# Mutating a minibinder against a Tenacibaculum Hsp90 activator homologue

The target is an Activator of Hsp90 ATPase homologue 1/2-like C-terminal domain-containing protein from Tenacibaculum.

Target sequence: MKPVIVTRIINKSKSEVWNTITNHSKMIQWFFNNIPDFKPEVGFTTEFNVNSGERNFLHVWRVTEVNPQNKIVCEWKYPEYVDKSLWVTFELKKISTNSTEFKVEALGIEYFESFNIPEFKRESCEGGWSYFSDNLKSYLEK

Starting binder: SVREVVERAVEELERRGAAMLYGALYQLVERAEAGEDSEQLRRQLRYFAEKYGPVFEELYRELFR

Co-folded model of the target and the binder:
Amino acid sequence: MKPVIVTRIINKSKSEVWNTITNHSKMIQWFFNNIPDFKPEVGFTTEFNVNSGERNFLHVWRVTEVNPQNKIVCEWKYPEYVDKSLWVTFELKKISTNSTEFKVEALGIEYFESFNIPEFKRESCEGGWSYFSDNLKSYLEK
Amino acid sequence: SVREVVERAVEELERRGAAMLYGALYQLVERAEAGEDSEQLRRQLRYFAEKYGPVFEELYRELFR
């Protein structure tokens, strides 16, 4: 499978970026605003709906790996469509004291492309992650 | 009307292959219509204008008049 990958350089420390991507109250400032809770703990789960007009997307998340300050992996399911998972990784690498590489890697889009809906196209998923990655960068660098 | 502009904005996202953003856009519009006027909300809506073009400038103006 080929992952969707989006990378941004964020001019903040690795710890600042980590706190912003794993703290619920900050997460809802750059991500979906209706995420009900989040904890960077293996086994943590949450679910919420995103309505895209003609379609609803129930998101079911489960945290599967946490390497503090460096990496978090989350299983994403859209149970309304198929019992298959995307694996979404946020990974941080220090560039300098006040500069961090933020990478999103979403693996498993091929399971969903066969539904032939516009939301599940690879370019649409890349656009979504670009939007949220740019929101994260803007939020942190304000 | 805001509804009419949102419909055209969604059509533009469709033309751009950016359908994953429909939900994000709807959430921003709902926040603005509920009375939120924050720097973060304005910045997120201006992102669409910068990236996806003038219908989103129109949406921004309608929401923050």
């Amino acid at each position: 499978m080929k992952p969707v990958i989006v990378t941004r350089i964020i001019n903040k420390s690795k710890s600042e970026v980590w706190n912003t991507i794993t703290n619920h109250s900050k997460m809802i400032q750059w991500f979906f605003n209706n995420i009900p809770d989040f904890k960077p703990e293996v086994g943590f789960t949450t679910e919420f709906n995103v309505n895209s007009g003609e379609r609803n997307f129930l998101h079911v998340w489960r945290v599967t790996e946490v390497n503090p300050q460096n990496k978090i992996v989350c299983e994403w399911k859209y149970p309304e469509y198929v019992d298959k998972s995307l694996w979404v990784t946020f990974e941080l690498k220090k560039i300098s004291t006040n500069s961090t590489e933020f990478k999103v890697e979403a693996l498993g889009i091929e399971y969903f492309e066969s539904f032939n809906i516009p939301e599940f196209k690879r370019e649409s998923c890349e656009g979504g992650w670009s939007y949220f990655s740019d929101n994260l960068k803007s939020y942190l660098e304000k | 009307s805001v509804r009419e502009v949102v419909e055209r904005a969604v059509e533009e996202l469709e033309r751009r292959g950016a359908a994953m953003l429909y939900g994000a856009l709807y959430q921003l519009v709902e926040r603005a219509e509920a009375g939120e006027d924050s720097e973060q909300l304005r910045r997120q809506l201006r992102y669409f204008a910068e990236k996806y073009g003038p219908v989103f400038e129109e949406l921004y103006r309608e929401l923050f008049r």

Every structure and binding outcome here is a prediction from a modelled interface, not a measurement.

## Trial 1

Q: How does Q44→T, in the binder's third helix, affect binding?

A: Predicted binding suffers badly. Q44 hydrogen-bonds to the backbone of target Q29 and rests against N135. Threonine trades both for contact with target Y131, and is probably too short to reach that backbone. The starting design remains the baseline.

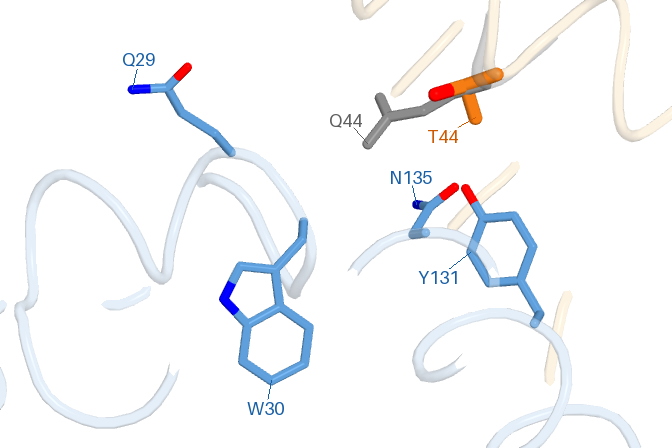
Q44→T near target Q29, W30, Y131 and N135, with the old side chain gray, the new one orange and target residues blue. Only one of the repeated predictions is pictured each time, with dashes for its possible hydrogen bonds; only those that persist from model to model count as bonds in the text.

## Trial 2

Q: Which direction does binding move with Q27→Y, in the second helix?

A: Sharply downward, in the prediction. Glutamine hydrogen-bonds to target N34 and the backbone of N33. Tyrosine bonds to N33 itself but loses both original links, suggesting that this polar loop prefers a slim amide.

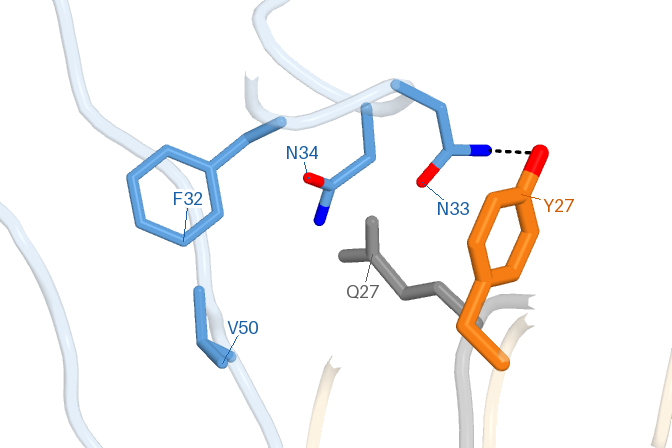
Q27→Y beside target F32, N33, N34 and V50.

## Trial 3

Q: Will G23→N let the binder engage the target more strongly?

A: No, less strongly, the model predicts. This second-helix glycine only grazes target V50, N51 and S52. Asparagine meets V50 and bonds to N51's backbone, but binder M20 and Y26 lose contact with target G128 and S52 respectively. The added bulk may nudge the helix away.

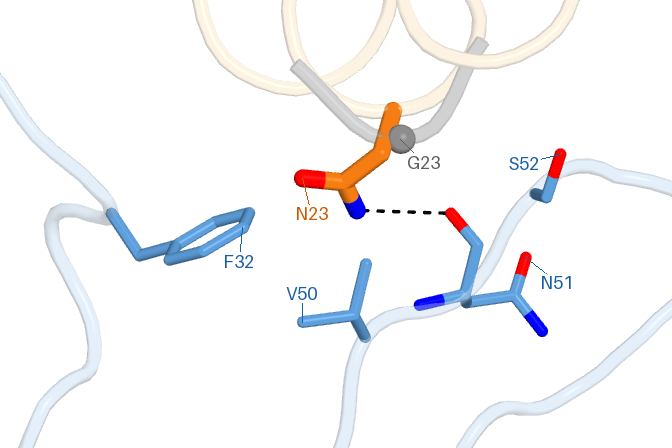
G23→N beside target F32, V50, N51 and S52.

## Trial 4

Q: What does R43→K, in the third helix, do to binding?

A: Predicted binding is essentially unaltered. Arginine hydrogen-bonds to target S138, while lysine keeps the charge but only skims S138 and K142. That bond appears dispensable, though the baseline retains R43.

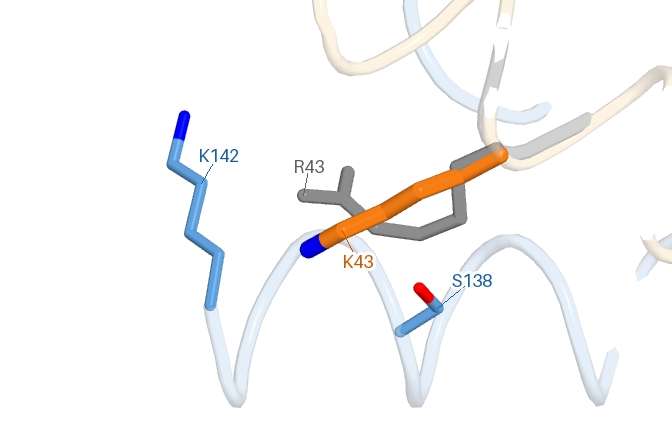
R43→K near target S138 and K142.

## Trial 5

Q: Which way does binding go with Q44→R?

A: Upward, by prediction. Arginine keeps glutamine's bond to the backbone of target Q29, adds bonds to the backbones of I28 and F31, and lies against W30. Binder Q40 also switches from Q29's backbone to its side chain. A long side chain rich in hydrogen-bond donors plausibly suits the carbonyls at the end of this target helix. R44 joins the baseline.

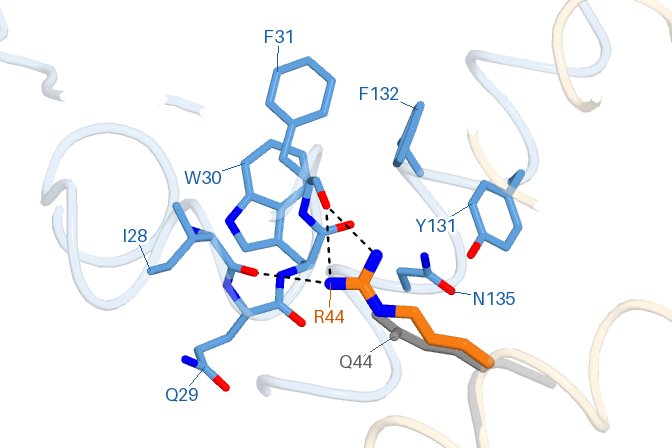
Q44→R among target I28, Q29, W30, F31, Y131, F132 and N135.

## Trial 6

Q: Will Y47→F, in the third helix, strengthen binding?

A: No, it is predicted to be far weaker. Tyrosine lies against target Y131 and D134 and hydrogen-bonds to D134. Phenylalanine spreads its contacts to N135 and S138 but lacks the hydroxyl for that bond, the likely cost. Binder R44 also loses its link to target I28.

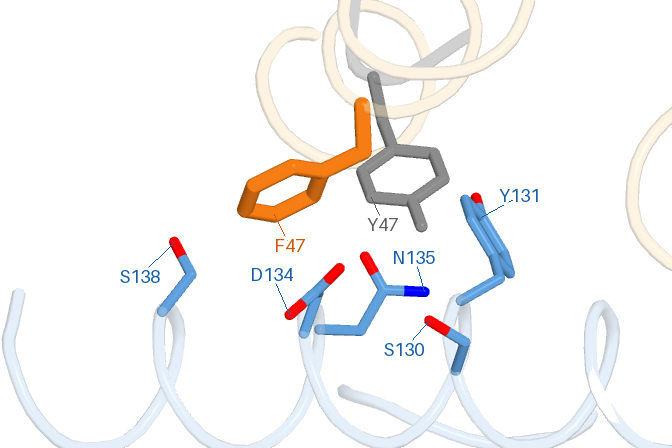
Y47→F beside target S130, Y131, D134, N135 and S138.

## Trial 7

Q: What is the effect of A18→G, in the loop before the second helix?

A: Computed binding suffers. Both residues make only glancing contact with target S124, so contacts don't explain the drop. Glycine may make the loop too flexible.

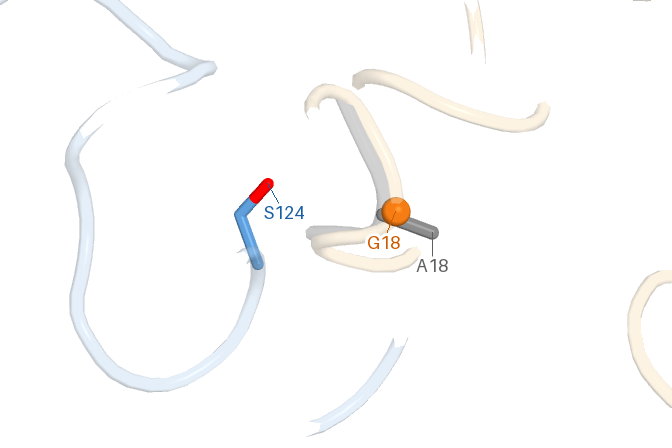
A18→G near target S124.

## Trial 8

Q: Where does A18→K move binding?

A: Nowhere much; the prediction stays flat. Lysine reaches beyond alanine to bond with the backbone of target E123. Binder M20 swaps target G128 for E119, which binder Y22 stops touching, so gains and losses may cancel. A18 stays.

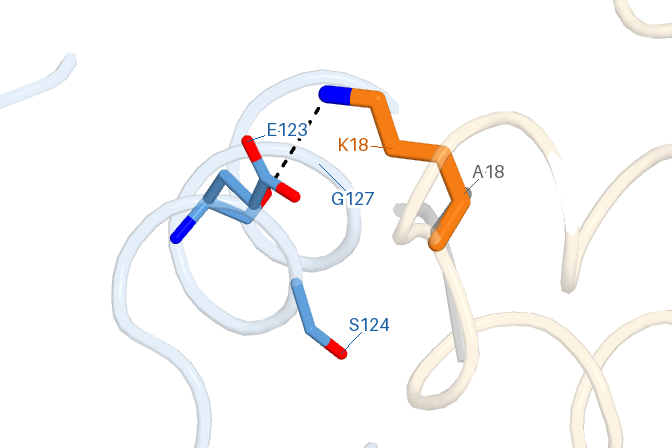
A18→K near target E123, S124 and G127.

## Trial 9

Q: Will A24→R, in the second helix, give a firmer hold?

A: No, a much weaker one is expected. Alanine sits against target Y131, and arginine extends the contact to F32 and F132. Despite touching more, a large, charged side chain probably fits poorly among these aromatic rings.

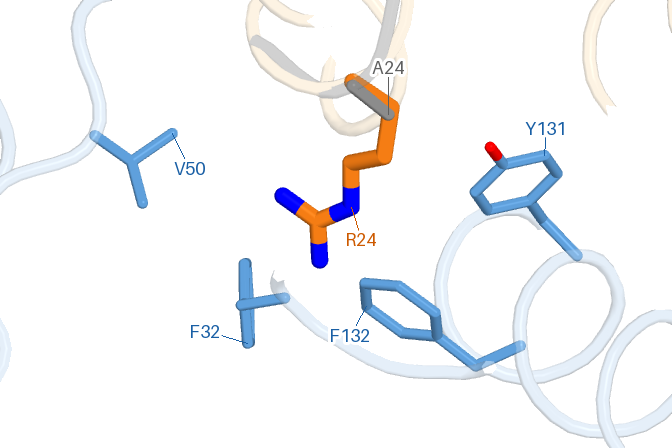
A24→R among target F32, V50, Y131 and F132.

## Trial 10

Q: How does binding respond to F48→H, in the third helix?

A: It suffers greatly in the model. Both rings meet target Y131, so the contacts alone don't explain it. Histidine is smaller and more polar, and may make a poorer hydrophobic partner.

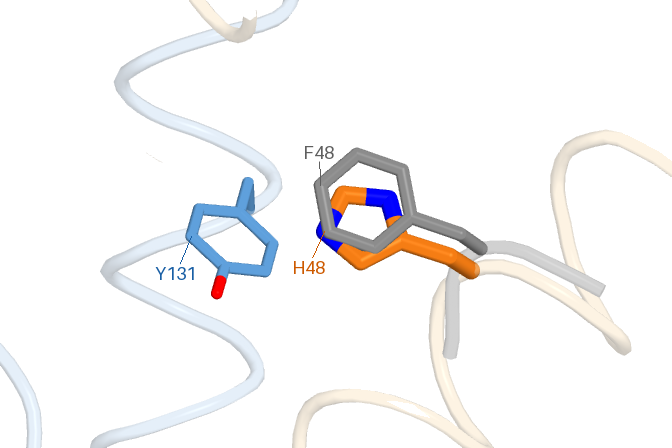
F48→H against target Y131.

## Trial 11

Q: In which direction does Q27→K take binding?

A: Steeply downward, as predicted by the model. Lysine gives up the hydrogen bond to target N34 and only brushes N33, while binder R44 loses its bond to target I28. Tyrosine lost N34 too, which suggests that this link matters.

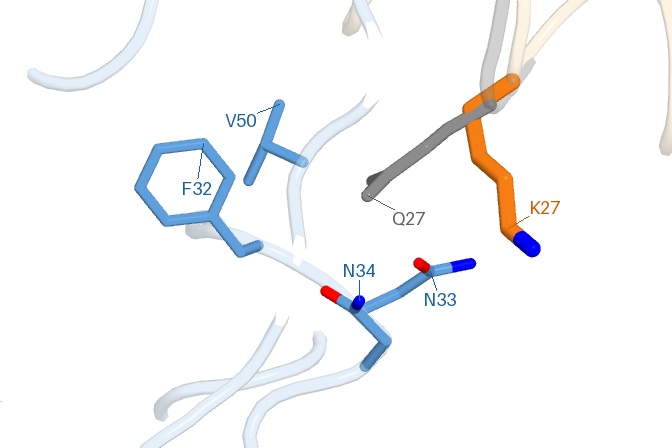
Q27→K beside target F32, N33, N34 and V50.

## Trial 12

Q: Will A18→E make the binder engage more strongly?

A: No, about as strongly, by prediction. Glutamate skirts target E123, S124, G127 and G128, and binder G17 loses its backbone bond to S124. Position 18 seems to tolerate either charge, and the baseline keeps alanine.

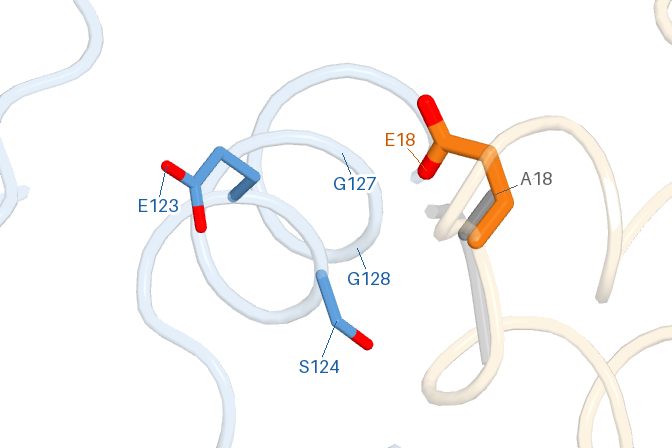
A18→E near target E123, S124, G127 and G128.

## Trial 13

Q: What effect does L21→E, in the second helix, have on binding?

A: Predicted binding suffers severely. Leucine nestles against target G128 and Y131. With glutamate, the model cannot place the binder reliably, so its new contacts are unknown. Burying a charge on this nonpolar patch is a plausible cause.

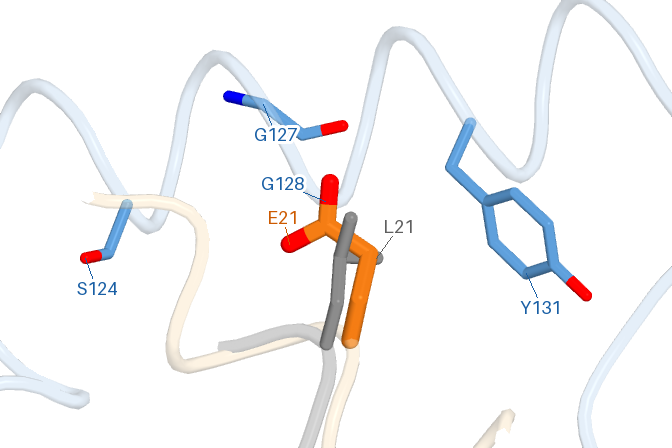
L21→E near target S124, G127, G128 and Y131.

## Trial 14

Q: Which direction does binding move with A24→P?

A: Upward, in the prediction. Proline keeps alanine's contact with target Y131 and adds F132. Arginine reached F132 too, so the benefit probably comes from doing so with a compact, nonpolar ring. Proline often disrupts helices, but appears to be accommodated here. P24 joins R44 in the baseline.

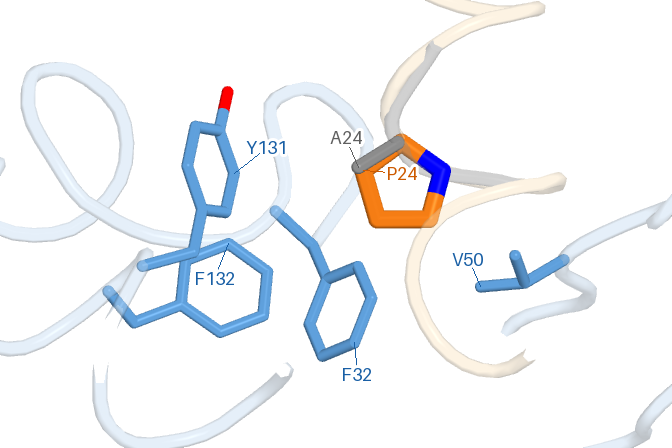
A24→P among target F32, V50, Y131 and F132.

## Trial 15

Q: With P24 in place, will Y47→F tighten binding?

A: No, predicted binding is again far weaker. Phenylalanine still touches target D134 but loses the hydrogen bond to it, along with the Y131 contact. That bond vanishes in both Y47→F trials, pointing to the hydroxyl's importance.

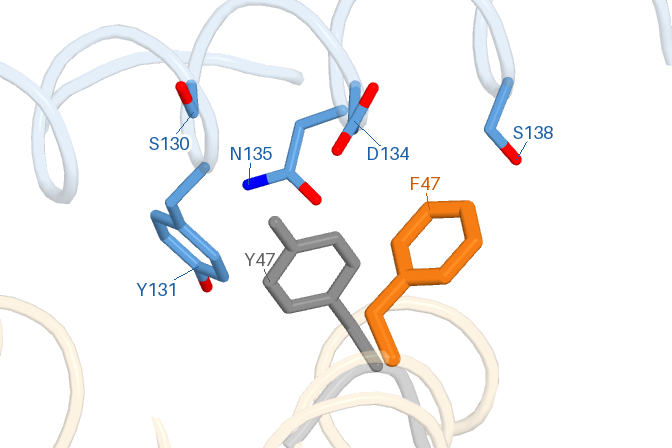
Y47→F beside target S130, Y131, D134, N135 and S138.

## Trial 16

Q: What does the reversion R44→Q do to binding?

A: Computed binding suffers. Glutamine keeps the bond to target Q29's backbone and meets N135, but loses I28, F31 and W30. Binder Q40's bond to Q29 goes too. Arginine's reach apparently still matters alongside P24, and R44 stays.

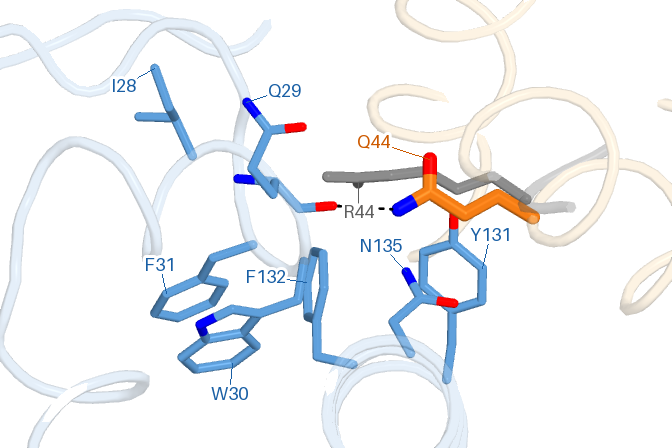
R44→Q among target I28, Q29, W30, F31, Y131, F132 and N135.

## What this target wants

The best design combines Q44→R and A24→P. It has a confidently modelled interface and is predicted to bind far better than the start.

Final binder: SVREVVERAVEELERRGAAMLYGPLYQLVERAEAGEDSEQLRRRLRYFAEKYGPVFEELYRELFR

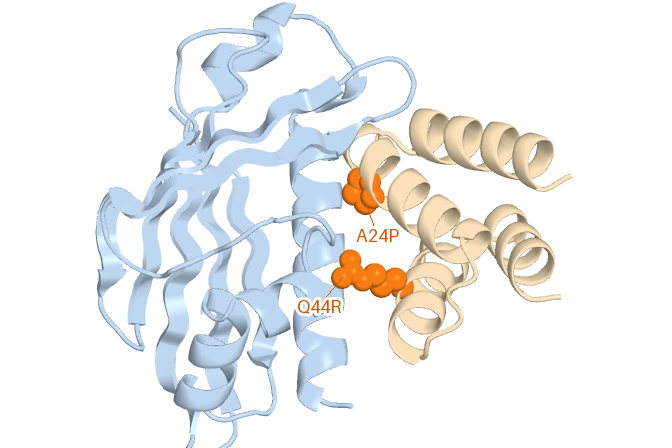
The final complex, with the target pale blue, the binder pale orange and the side chains that differ from the start as orange spheres.

The predictions favor nonpolar side chains around target Y131: leucine at binder position 21, compact proline at 24 and phenylalanine at 48. Around that patch, they favor specific polar partners: binder R44 for the backbone of target I28, Q29 and F31, binder Q27 for target N34, and the hydroxyl of binder Y47 for target D134. The backbones of binder G17, A19 and M20 also bond to target S124, though the G17 link appears expendable.

Binder position 18 tolerates either charge, and 43 accepts lysine. The predictions argue against glycine at 18, added bulk at 23, charge at 21 or 24, histidine at 48, shorter side chains at 44 and the replacements tried at 27 and 47. Extra contacts alone are no guarantee of better predicted binding; the side chain's size and polarity also need to suit the site.